# A nanobody against a BrnT family toxin

The surface this nanobody covers, on a BrnT family toxin from Alphaproteobacteria, joins a helical face to the target's N-terminal segment and nearby loops. It mixes hydrophobic side chains with acidic ones. Every structure and binding outcome here is computed, and none has been measured.

Target sequence: MDFEWDETKRLKNIKKHALDFIDAVVLFSNPHLTGLAKTIDAEERQLATGMIEDVCVNAVFTMRGSTIRIISMRRARDAEKQRYQKIFSS

Starting nanobody: QVQLQESGGGLVQAGGSLRLSCAASGYTSGILLMGWYRQAPGKEREFVAAIKSSGSTYYADSVKGRFTISRDNAKNTVYLQMNSLKPEDTAVYYCAAFVRGSNVRRYWGQGTQVTVSS

The two are predicted to dock like this:
Amino acid sequence: MDFEWDETKRLKNIKKHALDFIDAVVLFSNPHLTGLAKTIDAEERQLATGMIEDVCVNAVFTMRGSTIRIISMRRARDAEKQRYQKIFSS
Amino acid sequence: QVQLQESGGGLVQAGGSLRLSCAASGYTSGILLMGWYRQAPGKEREFVAAIKSSGSTYYADSVKGRFTISRDNAKNTVYLQMNSLKPEDTAVYYCAAFVRGSNVRRYWGQGTQVTVSS
Repeated sequence: MDFEWDETKRLKNIKKHALDFIDAVVLFSNPHLTGLAKTIDAEERQLATGMIEDVCVNAVFTMRGSTIRIISMRRARDAEKQRYQKIFSS
Repeated sequence: QVQLQESGGGLVQAGGSLRLSCAASGYTSGILLMGWYRQAPGKEREFVAAIKSSGSTYYADSVKGRFTISRDNAKNTVYLQMNSLKPEDTAVYYCAAFVRGSNVRRYWGQGTQVTVSS
């Protein structure tokens, strides 16, 4: 499984959210939820909710062949975190 | 072509320690992240620990406080110090490296067996 992104957007995301797109590697290696987000210009965007260490994170991505293209990452809101915990906790 | 060479696996009694090493070679672009995954028989390969080129580290909950990942950037080698080993830690441990390129690609080592006896 490979990853890609726009480098300018990666730097912007670090500045805005303190989250680095390379850390999506960790998110997708741990238990995570996926679902549909908006379709923009005929490109289906998906949302992943998962963990990077102790932080619950939402990542917006799209599939390009077998490659995951990361579009943005932010910390999950309380409701999103609770939904994740309900599915993956005992 | 990227090659990852693991070493340091073996048999150890519960409560013991092992240190794994993984040396990377054959890359033409920078390595963004290196880490360790493990696979017990009949289970999926699971994340253990990772370290970014910046020095930031990540751990699976099951190993926090017991395992420490470190990196020698001059040698592009990562180490996994495994302390307080439990029988549940028994697995083949795989080194992984994420290498910059037109896409970020993940490369796997051949794996090294760690066996923790009770």

Numbering runs sequentially along each chain and follows no antibody scheme. At the outset, the binder's Leu33 (CDR1) and Lys52 (CDR2) rest against target Ile22, and Lys52 also forms salt bridges with Asp20 and Asp23. Framework Phe47 touches target Ser29. In CDR3, Phe98 lies against target Phe3 and Val25, and Val104 against Trp5. Each trial mutates the best design so far, called the incumbent, and is judged against it.

## Trial 1: Y58F/S102D/R106A

Predicted binding to the target after Y58F/S102D/R106A is greatly improved. In CDR2, Tyr58 hydrogen-bonds to target Asp23 and lies against Asp23, Val26 and Glu53. Phe58, lacking the hydroxyl, gives up Asp23, keeps Val26 and Glu53, and reaches Ile52, a setting that plausibly suits a nonpolar ring.

In CDR3, Arg106 only grazes target Met1 and Asp2, whereas Ala106 makes a backbone hydrogen bond to Asp2. Position 102 has no lasting contact as serine or aspartate. The binder's Leu32 also gains target Trp5. No single mutation can be credited, and all three pass into the new incumbent.

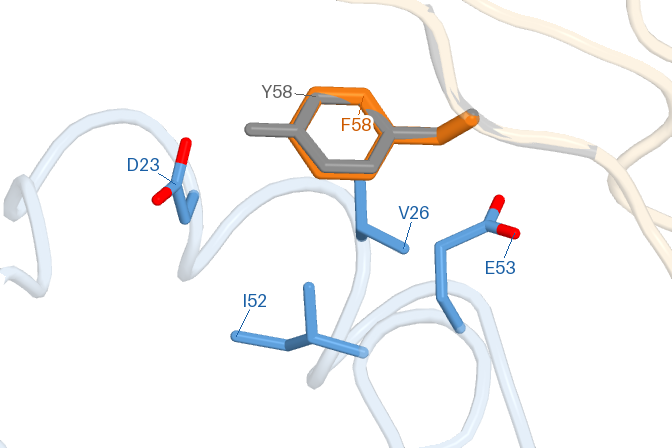
Y58F beside target Asp23, Val26, Ile52 and Glu53, with the old side chain gray, the new one orange and target residues blue. These views use one predicted model apiece and draw its polar contacts as dashes; the text goes by what most predictions agree on, which may be fewer bonds.

## Trial 2: L32W

With L32W installed, the nanobody is expected to be a far inferior binder. Leu32, in CDR1, sits against target Trp5 and Ile22. The tryptophan variant yields no reliable model of the complex, so its contacts are unknown. An indole may simply be too bulky for this space. Leucine stays.

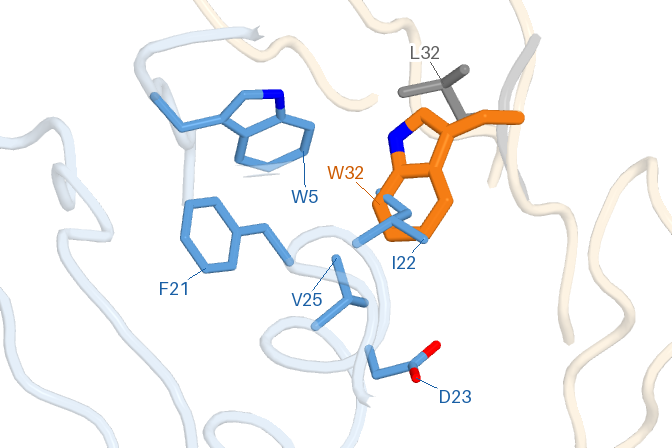
L32W, laid onto the earlier design's pose, with target Trp5, Phe21, Ile22, Asp23 and Val25.

## Trial 3: Y59R/F98I/N103I

For the Y59R/F98I/N103I variant, computed affinity declines steeply. In the incumbent, Tyr59 of CDR2 makes a backbone hydrogen bond to target Glu53, Phe98 leans on Val25, and Asn103 of CDR3 brushes Phe3, Glu4 and Thr67. The variant cannot be placed with confidence. It removes two aromatic rings at once, but the loss cannot be assigned to any one mutation, and none is kept.

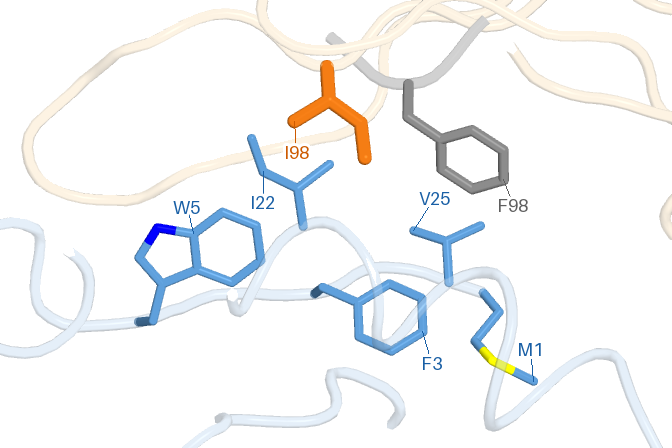
F98I near target Met1, Phe3, Trp5, Ile22 and Val25.

## Trial 4: R105Q

The sequence containing R105Q is predicted to bind about as tightly as the incumbent. Arg105, in CDR3, lies against target Asp2, and glutamine does the same. Both are long polar side chains, and the positive charge appears dispensable. The incumbent keeps its arginine.

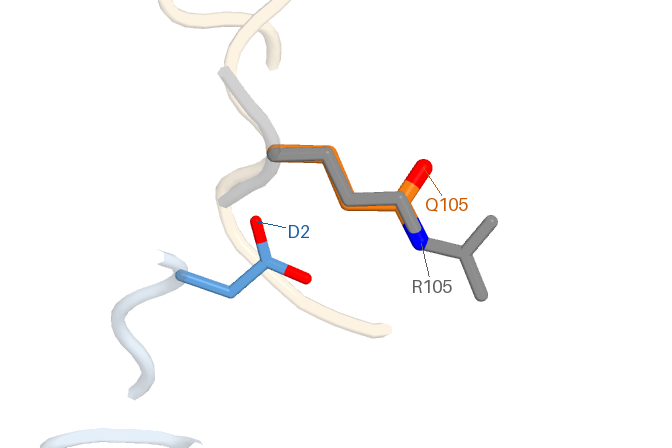
R105Q beside target Asp2.

## Trial 5: L33V/F58M/V104I

Modelled binding after L33V/F58M/V104I is sharply reduced. Beforehand, Leu33 contacts target Ile22, and Phe58 covers Val26, Ile52 and Glu53. Val104 pairs backbone to backbone with target Phe3 while its side chain meets Phe3 and Trp5. No dependable pose emerges for the variant. All three replacements remain hydrophobic, which suggests that shape matters at one or more of these sites. The incumbent stands.

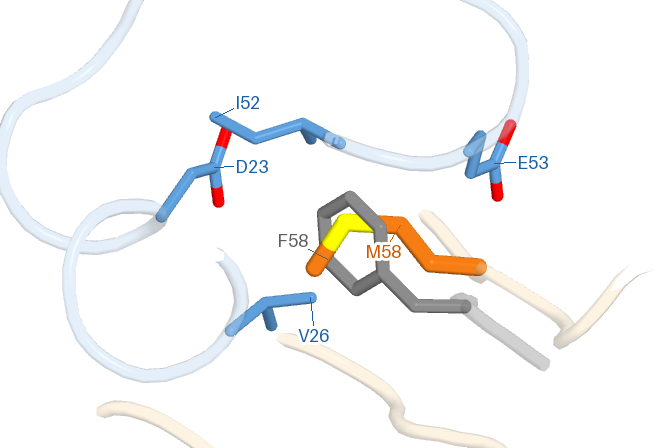
F58M with target Asp23, Val26, Ile52 and Glu53.

## Trial 6: L32F/V104N/A106M

With L32F/V104N/A106M installed, the model indicates a much weaker binder. Phe32 keeps target Ile22 but trades Trp5 for Val25. Asn104 still touches Trp5 but loses both the packing and the backbone pairing with Phe3. Met106 merely skims Met1, Asp2 and Val25, without alanine's backbone bond to Asp2.

The whole binder shifts. Its Arg100 gains target Ile22, but Leu33 leaves that residue, Lys52 loses Asp20, and Phe58 loses Ile52. The damage probably reflects this wider reseating, whichever mutation drives it, and the set is discarded.

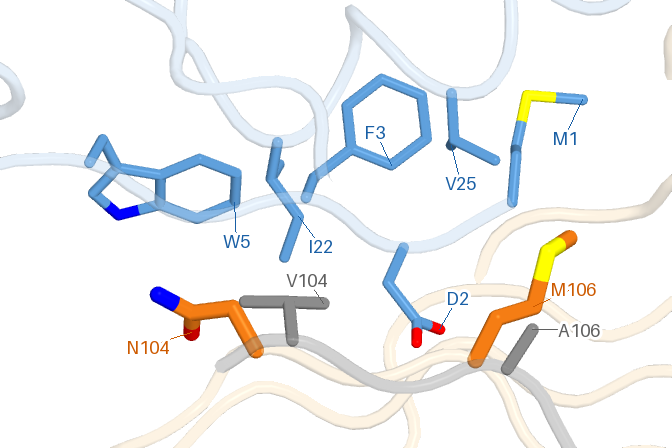
V104N and A106M with target Met1, Asp2, Phe3, Trp5, Ile22 and Val25.

## Trial 7: N103M

For the N103M variant, predicted affinity improves. Asn103 has only glancing contact with target Phe3, Glu4 and Thr67, while methionine settles against Asp2. Its longer, flexible side chain may supply close packing beside the N-terminal segment, even against an acidic residue. Met103 joins the incumbent.

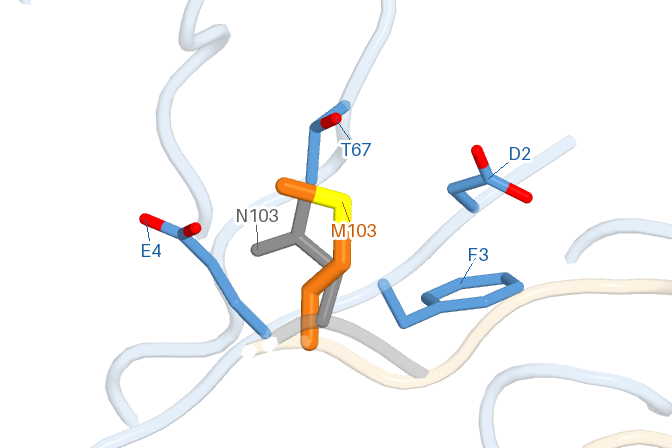
N103M among target Asp2, Phe3, Glu4 and Thr67.

## Trial 8: L33I

The sequence containing L33I is computed to bind more loosely. Leu33 rests on target Ile22, whereas isoleucine meets Val25 instead. Elsewhere in the binder, Leu32 loses target Trp5, and Phe47 loses Val26 and Asn30. The two isomers are equally large, so branching nearer the backbone probably disturbs how the binder sits on the helix. Leucine is retained.

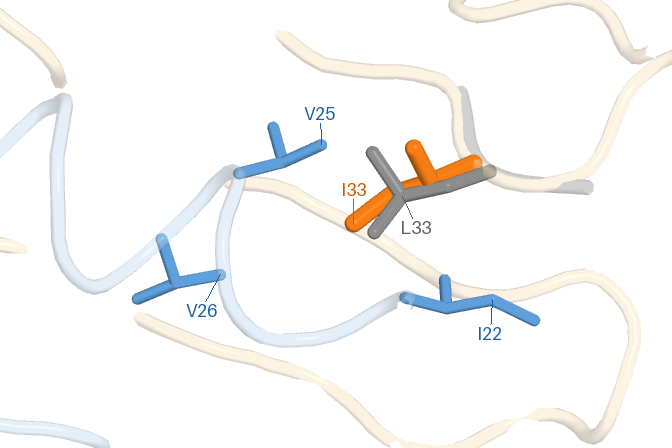
L33I next to target Ile22, Val25 and Val26.

## Trial 9: K52H

Predicted binding after K52H is heavily reduced. Lys52 lays its chain against target Ile22 and offers its charge to Asp20 and Asp23. No trustworthy complex is obtained with histidine. Shorter and mostly neutral, it is unlikely to reproduce those salt bridges. Lysine stays.

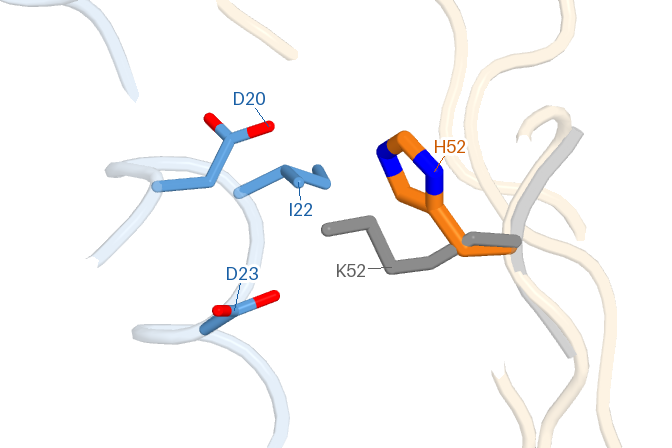
K52H, laid onto the earlier design's pose, with target Asp20, Ile22 and Asp23.

## Trial 10: L32F

With L32F installed alone, the nanobody is expected to bind far less well. Leucine's contacts with target Trp5 and Ile22 give way to an unresolved pose. Together with L32W, this suggests that the site has too little room for an aromatic ring. The mutation may also account for some of the loss in trial 6, and it is not kept.

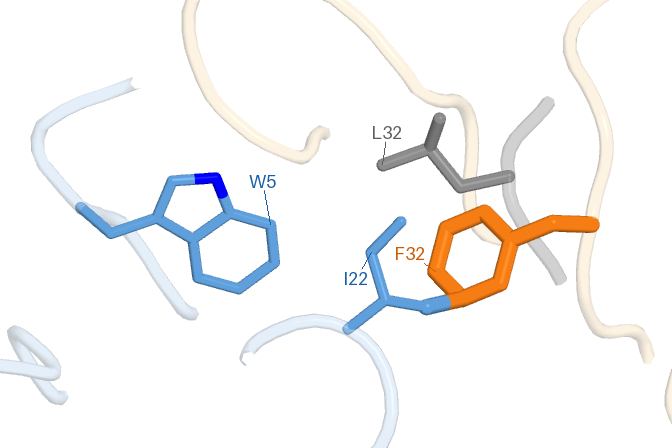
L32F with target Trp5 and Ile22.

## Trial 11: R105H

For the R105H variant, modelled affinity holds roughly steady. In the present incumbent, Arg105 both lies against target Asp2 and forms a salt bridge with it. Histidine keeps the packing and substitutes a hydrogen bond. As with glutamine, a polar neighbour seems sufficient for this aspartate. Arginine remains in place.

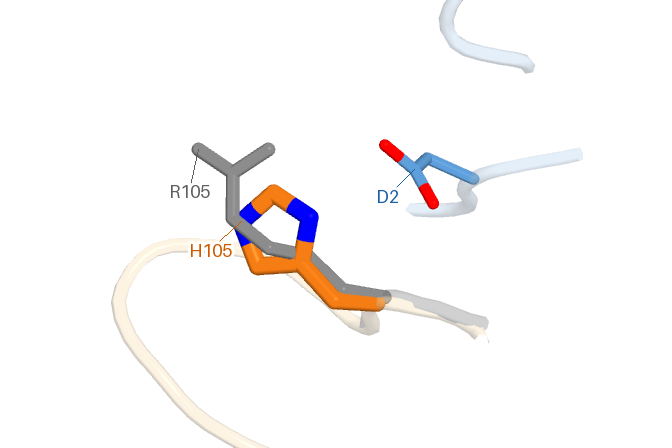
R105H beside target Asp2.

## Trial 12: F58M/R100H/A106H

The sequence containing F58M/R100H/A106H is predicted to bind much more loosely. Met58 keeps target Val26 but loses Ile52 and Glu53. In CDR3, Arg100 sits near the like charge of target Arg10, while His100 only grazes Glu7. His106 packs against Asp2 and hydrogen-bonds to it, in place of alanine's backbone bond.

The pose moves. Binder Phe47 gains target Val25, Phe98 gains Trp5, and Asp102 pairs its backbone with Glu7. However, Leu32 leaves Trp5, and framework Tyr37 loses its hydrogen bond and packing with target Ser29. Any relief of charge repulsion is apparently outweighed, and none of the three mutations is adopted.

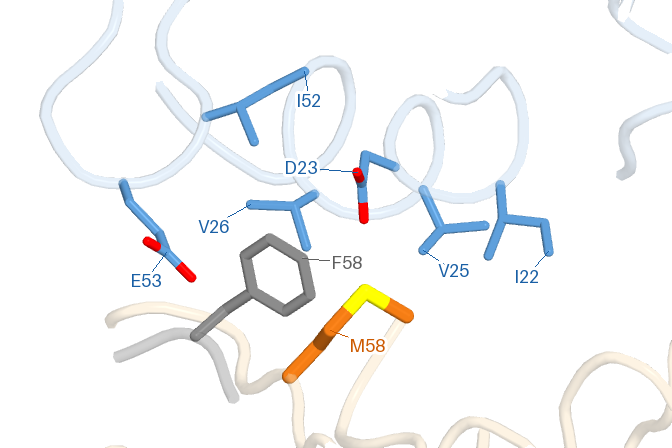
F58M with target Ile22, Asp23, Val25, Val26, Ile52 and Glu53.

## Trial 13: F98I

Computed binding after F98I alone is severely reduced. Phe98 lies against target Val25, and the isoleucine variant finds no convincing placement. A smaller, branched side chain presumably cannot fill the space of the flat ring. This mutation could by itself explain trial 3, though its partners there remain untested singly. Phenylalanine stays.

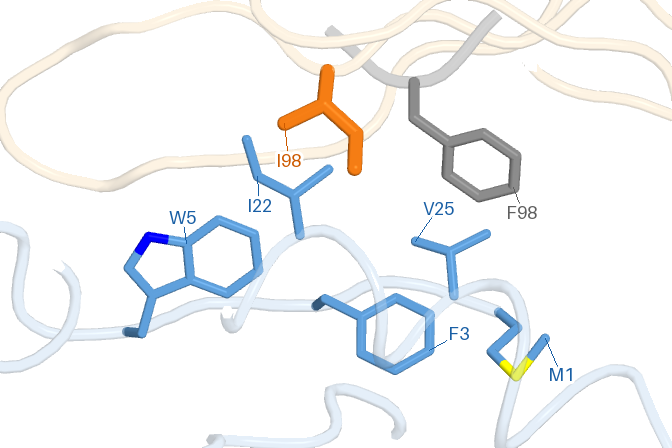
F98I near target Met1, Phe3, Trp5, Ile22 and Val25.

## Trial 14: F98L

With F98L installed, the nanobody is predicted to be a far poorer binder. Leu98 contacts target Trp5 instead of Val25, and the binder changes position. Its Tyr37 abandons target Ser29 to pack on Met1 and hydrogen-bond to that residue's backbone. Phe47 gains Val25, and Leu32 loses Trp5. Since neither aliphatic replacement serves, the ring at position 98 probably helps set the binder's orientation. The incumbent is unchanged.

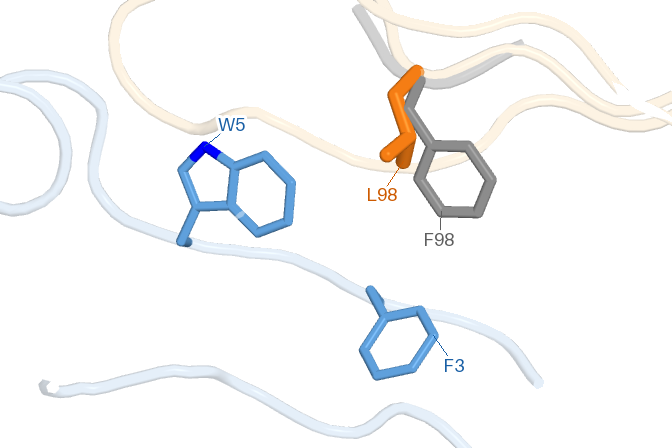
F98L with target Phe3 and Trp5, the old binder laid onto the new pose.

## Trial 15: L33K/F58E/M103L

For the L33K/F58E/M103L variant, expected affinity falls sharply. The mutations replace the side chains that meet target Ile22 (Leu33), Val26, Ile52 and Glu53 (Phe58), and Asp2 (Met103). The resulting complex is too uncertain to interpret. Charges at two hydrophobic contacts, including a glutamate beside target Glu53, are plausible causes, but the effect of Leu103 cannot be separated from theirs. All three are dropped.

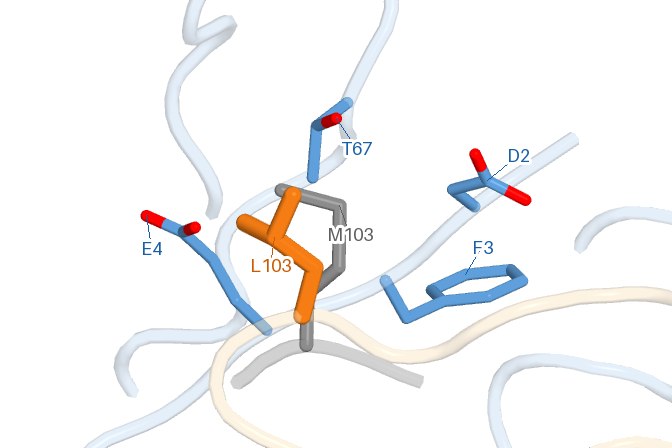
M103L, laid onto the earlier design's pose, with target Asp2, Phe3, Glu4 and Thr67.

## Trial 16: V104R

The sequence containing V104R is modelled as binding far more loosely. Valine's backbone pairing with target Phe3 and its packing on Phe3 and Trp5 disappear, and arginine finds no stable partner. Binder Phe98 gains target Ile22, but Leu32 loses Trp5, Tyr37 its packing on Ser29, and Phe47 its contact with Val26. A long, charged side chain seems ill suited to this aromatic patch. Valine is retained.

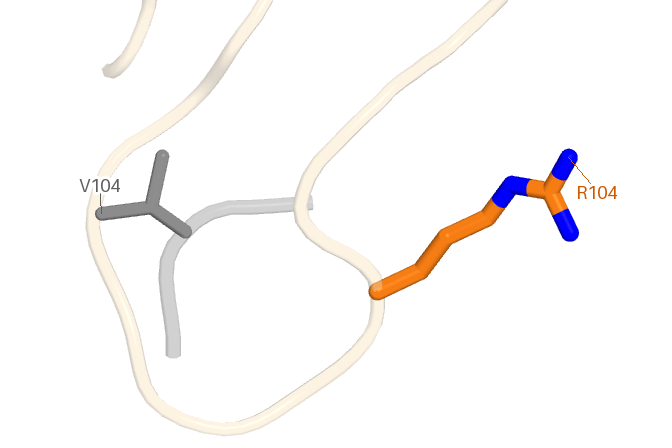
V104R, with the old binder laid onto the new pose and no target residue close enough to be drawn.

## Trial 17: K52F

Predicted binding after K52F is greatly reduced. Phenylalanine might mimic lysine's packing on target Ile22, but it cannot form the salt bridges with Asp20 and Asp23, and no credible pose results. As with histidine, the likely deficit is a positive charge on a flexible chain. Lys52 stays.

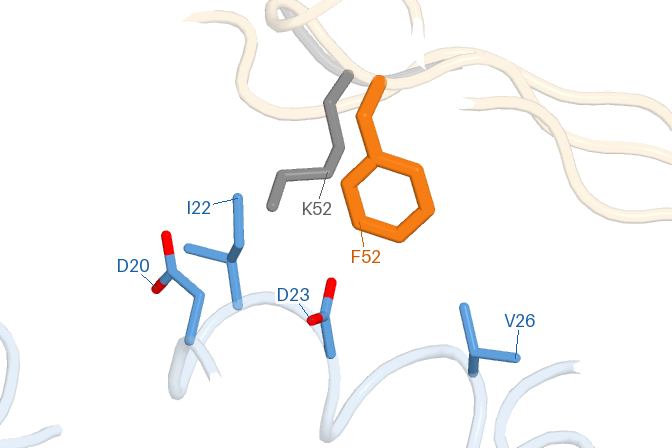
K52F with target Asp20, Ile22, Asp23 and Val26.

## What this target asks of a binder

The best design is the incumbent from trial 7, carrying Y58F/S102D/N103M/R106A. Its interface is modelled with confidence, and it is predicted to bind far better than the starting nanobody.

Final nanobody: QVQLQESGGGLVQAGGSLRLSCAASGYTSGILLMGWYRQAPGKEREFVAAIKSSGSTFYADSVKGRFTISRDNAKNTVYLQMNSLKPEDTAVYYCAAFVRGDMVRAYWGQGTQVTVSS

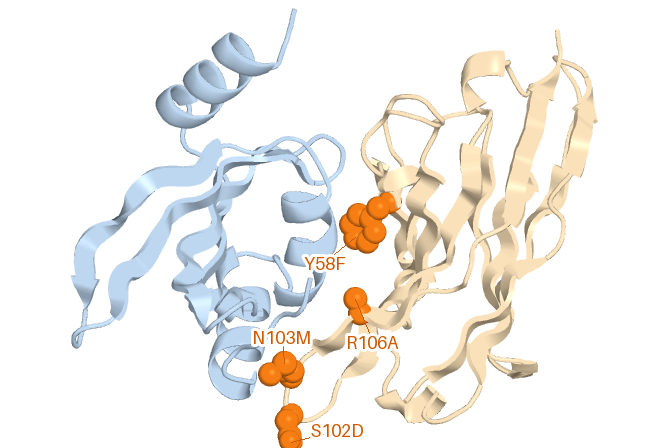
The whole final complex, with the target pale blue, the binder pale orange and the side chains that differ from the start as orange spheres.

On the helical face, the predictions favor leucines at binder positions 32 and 33 against target Ile22, with Leu32 also reaching Trp5. They favor lysine at 52 for Asp20 and Asp23, and phenylalanine at 98 against Val25. Phe58, covering Val26 and Ile52, also appears suitable, although it was never changed alone. The framework adds contacts that no trial mutates: Tyr37 with target Ser29, Phe47 with Val26, Ser29 and Asn30, and Lys64 in salt bridges with Glu53 and Asp54.

Along the target's N-terminal segment, the models favor a compact valine at binder position 104, paired by its backbone with Phe3, and methionine at 103 against Asp2. Ala106 adds a backbone bond to Asp2, though its own contribution is not isolated. Position 105 is more permissive, accepting arginine, glutamine or histidine about equally.

The predictions argue against aromatic bulk at 32, isoleucine at 33, neutral rings at 52, aliphatic replacements at 98 and arginine at 104. At the hydrophobic contacts they reward a particular shape, and even an isomer can bring a predicted loss.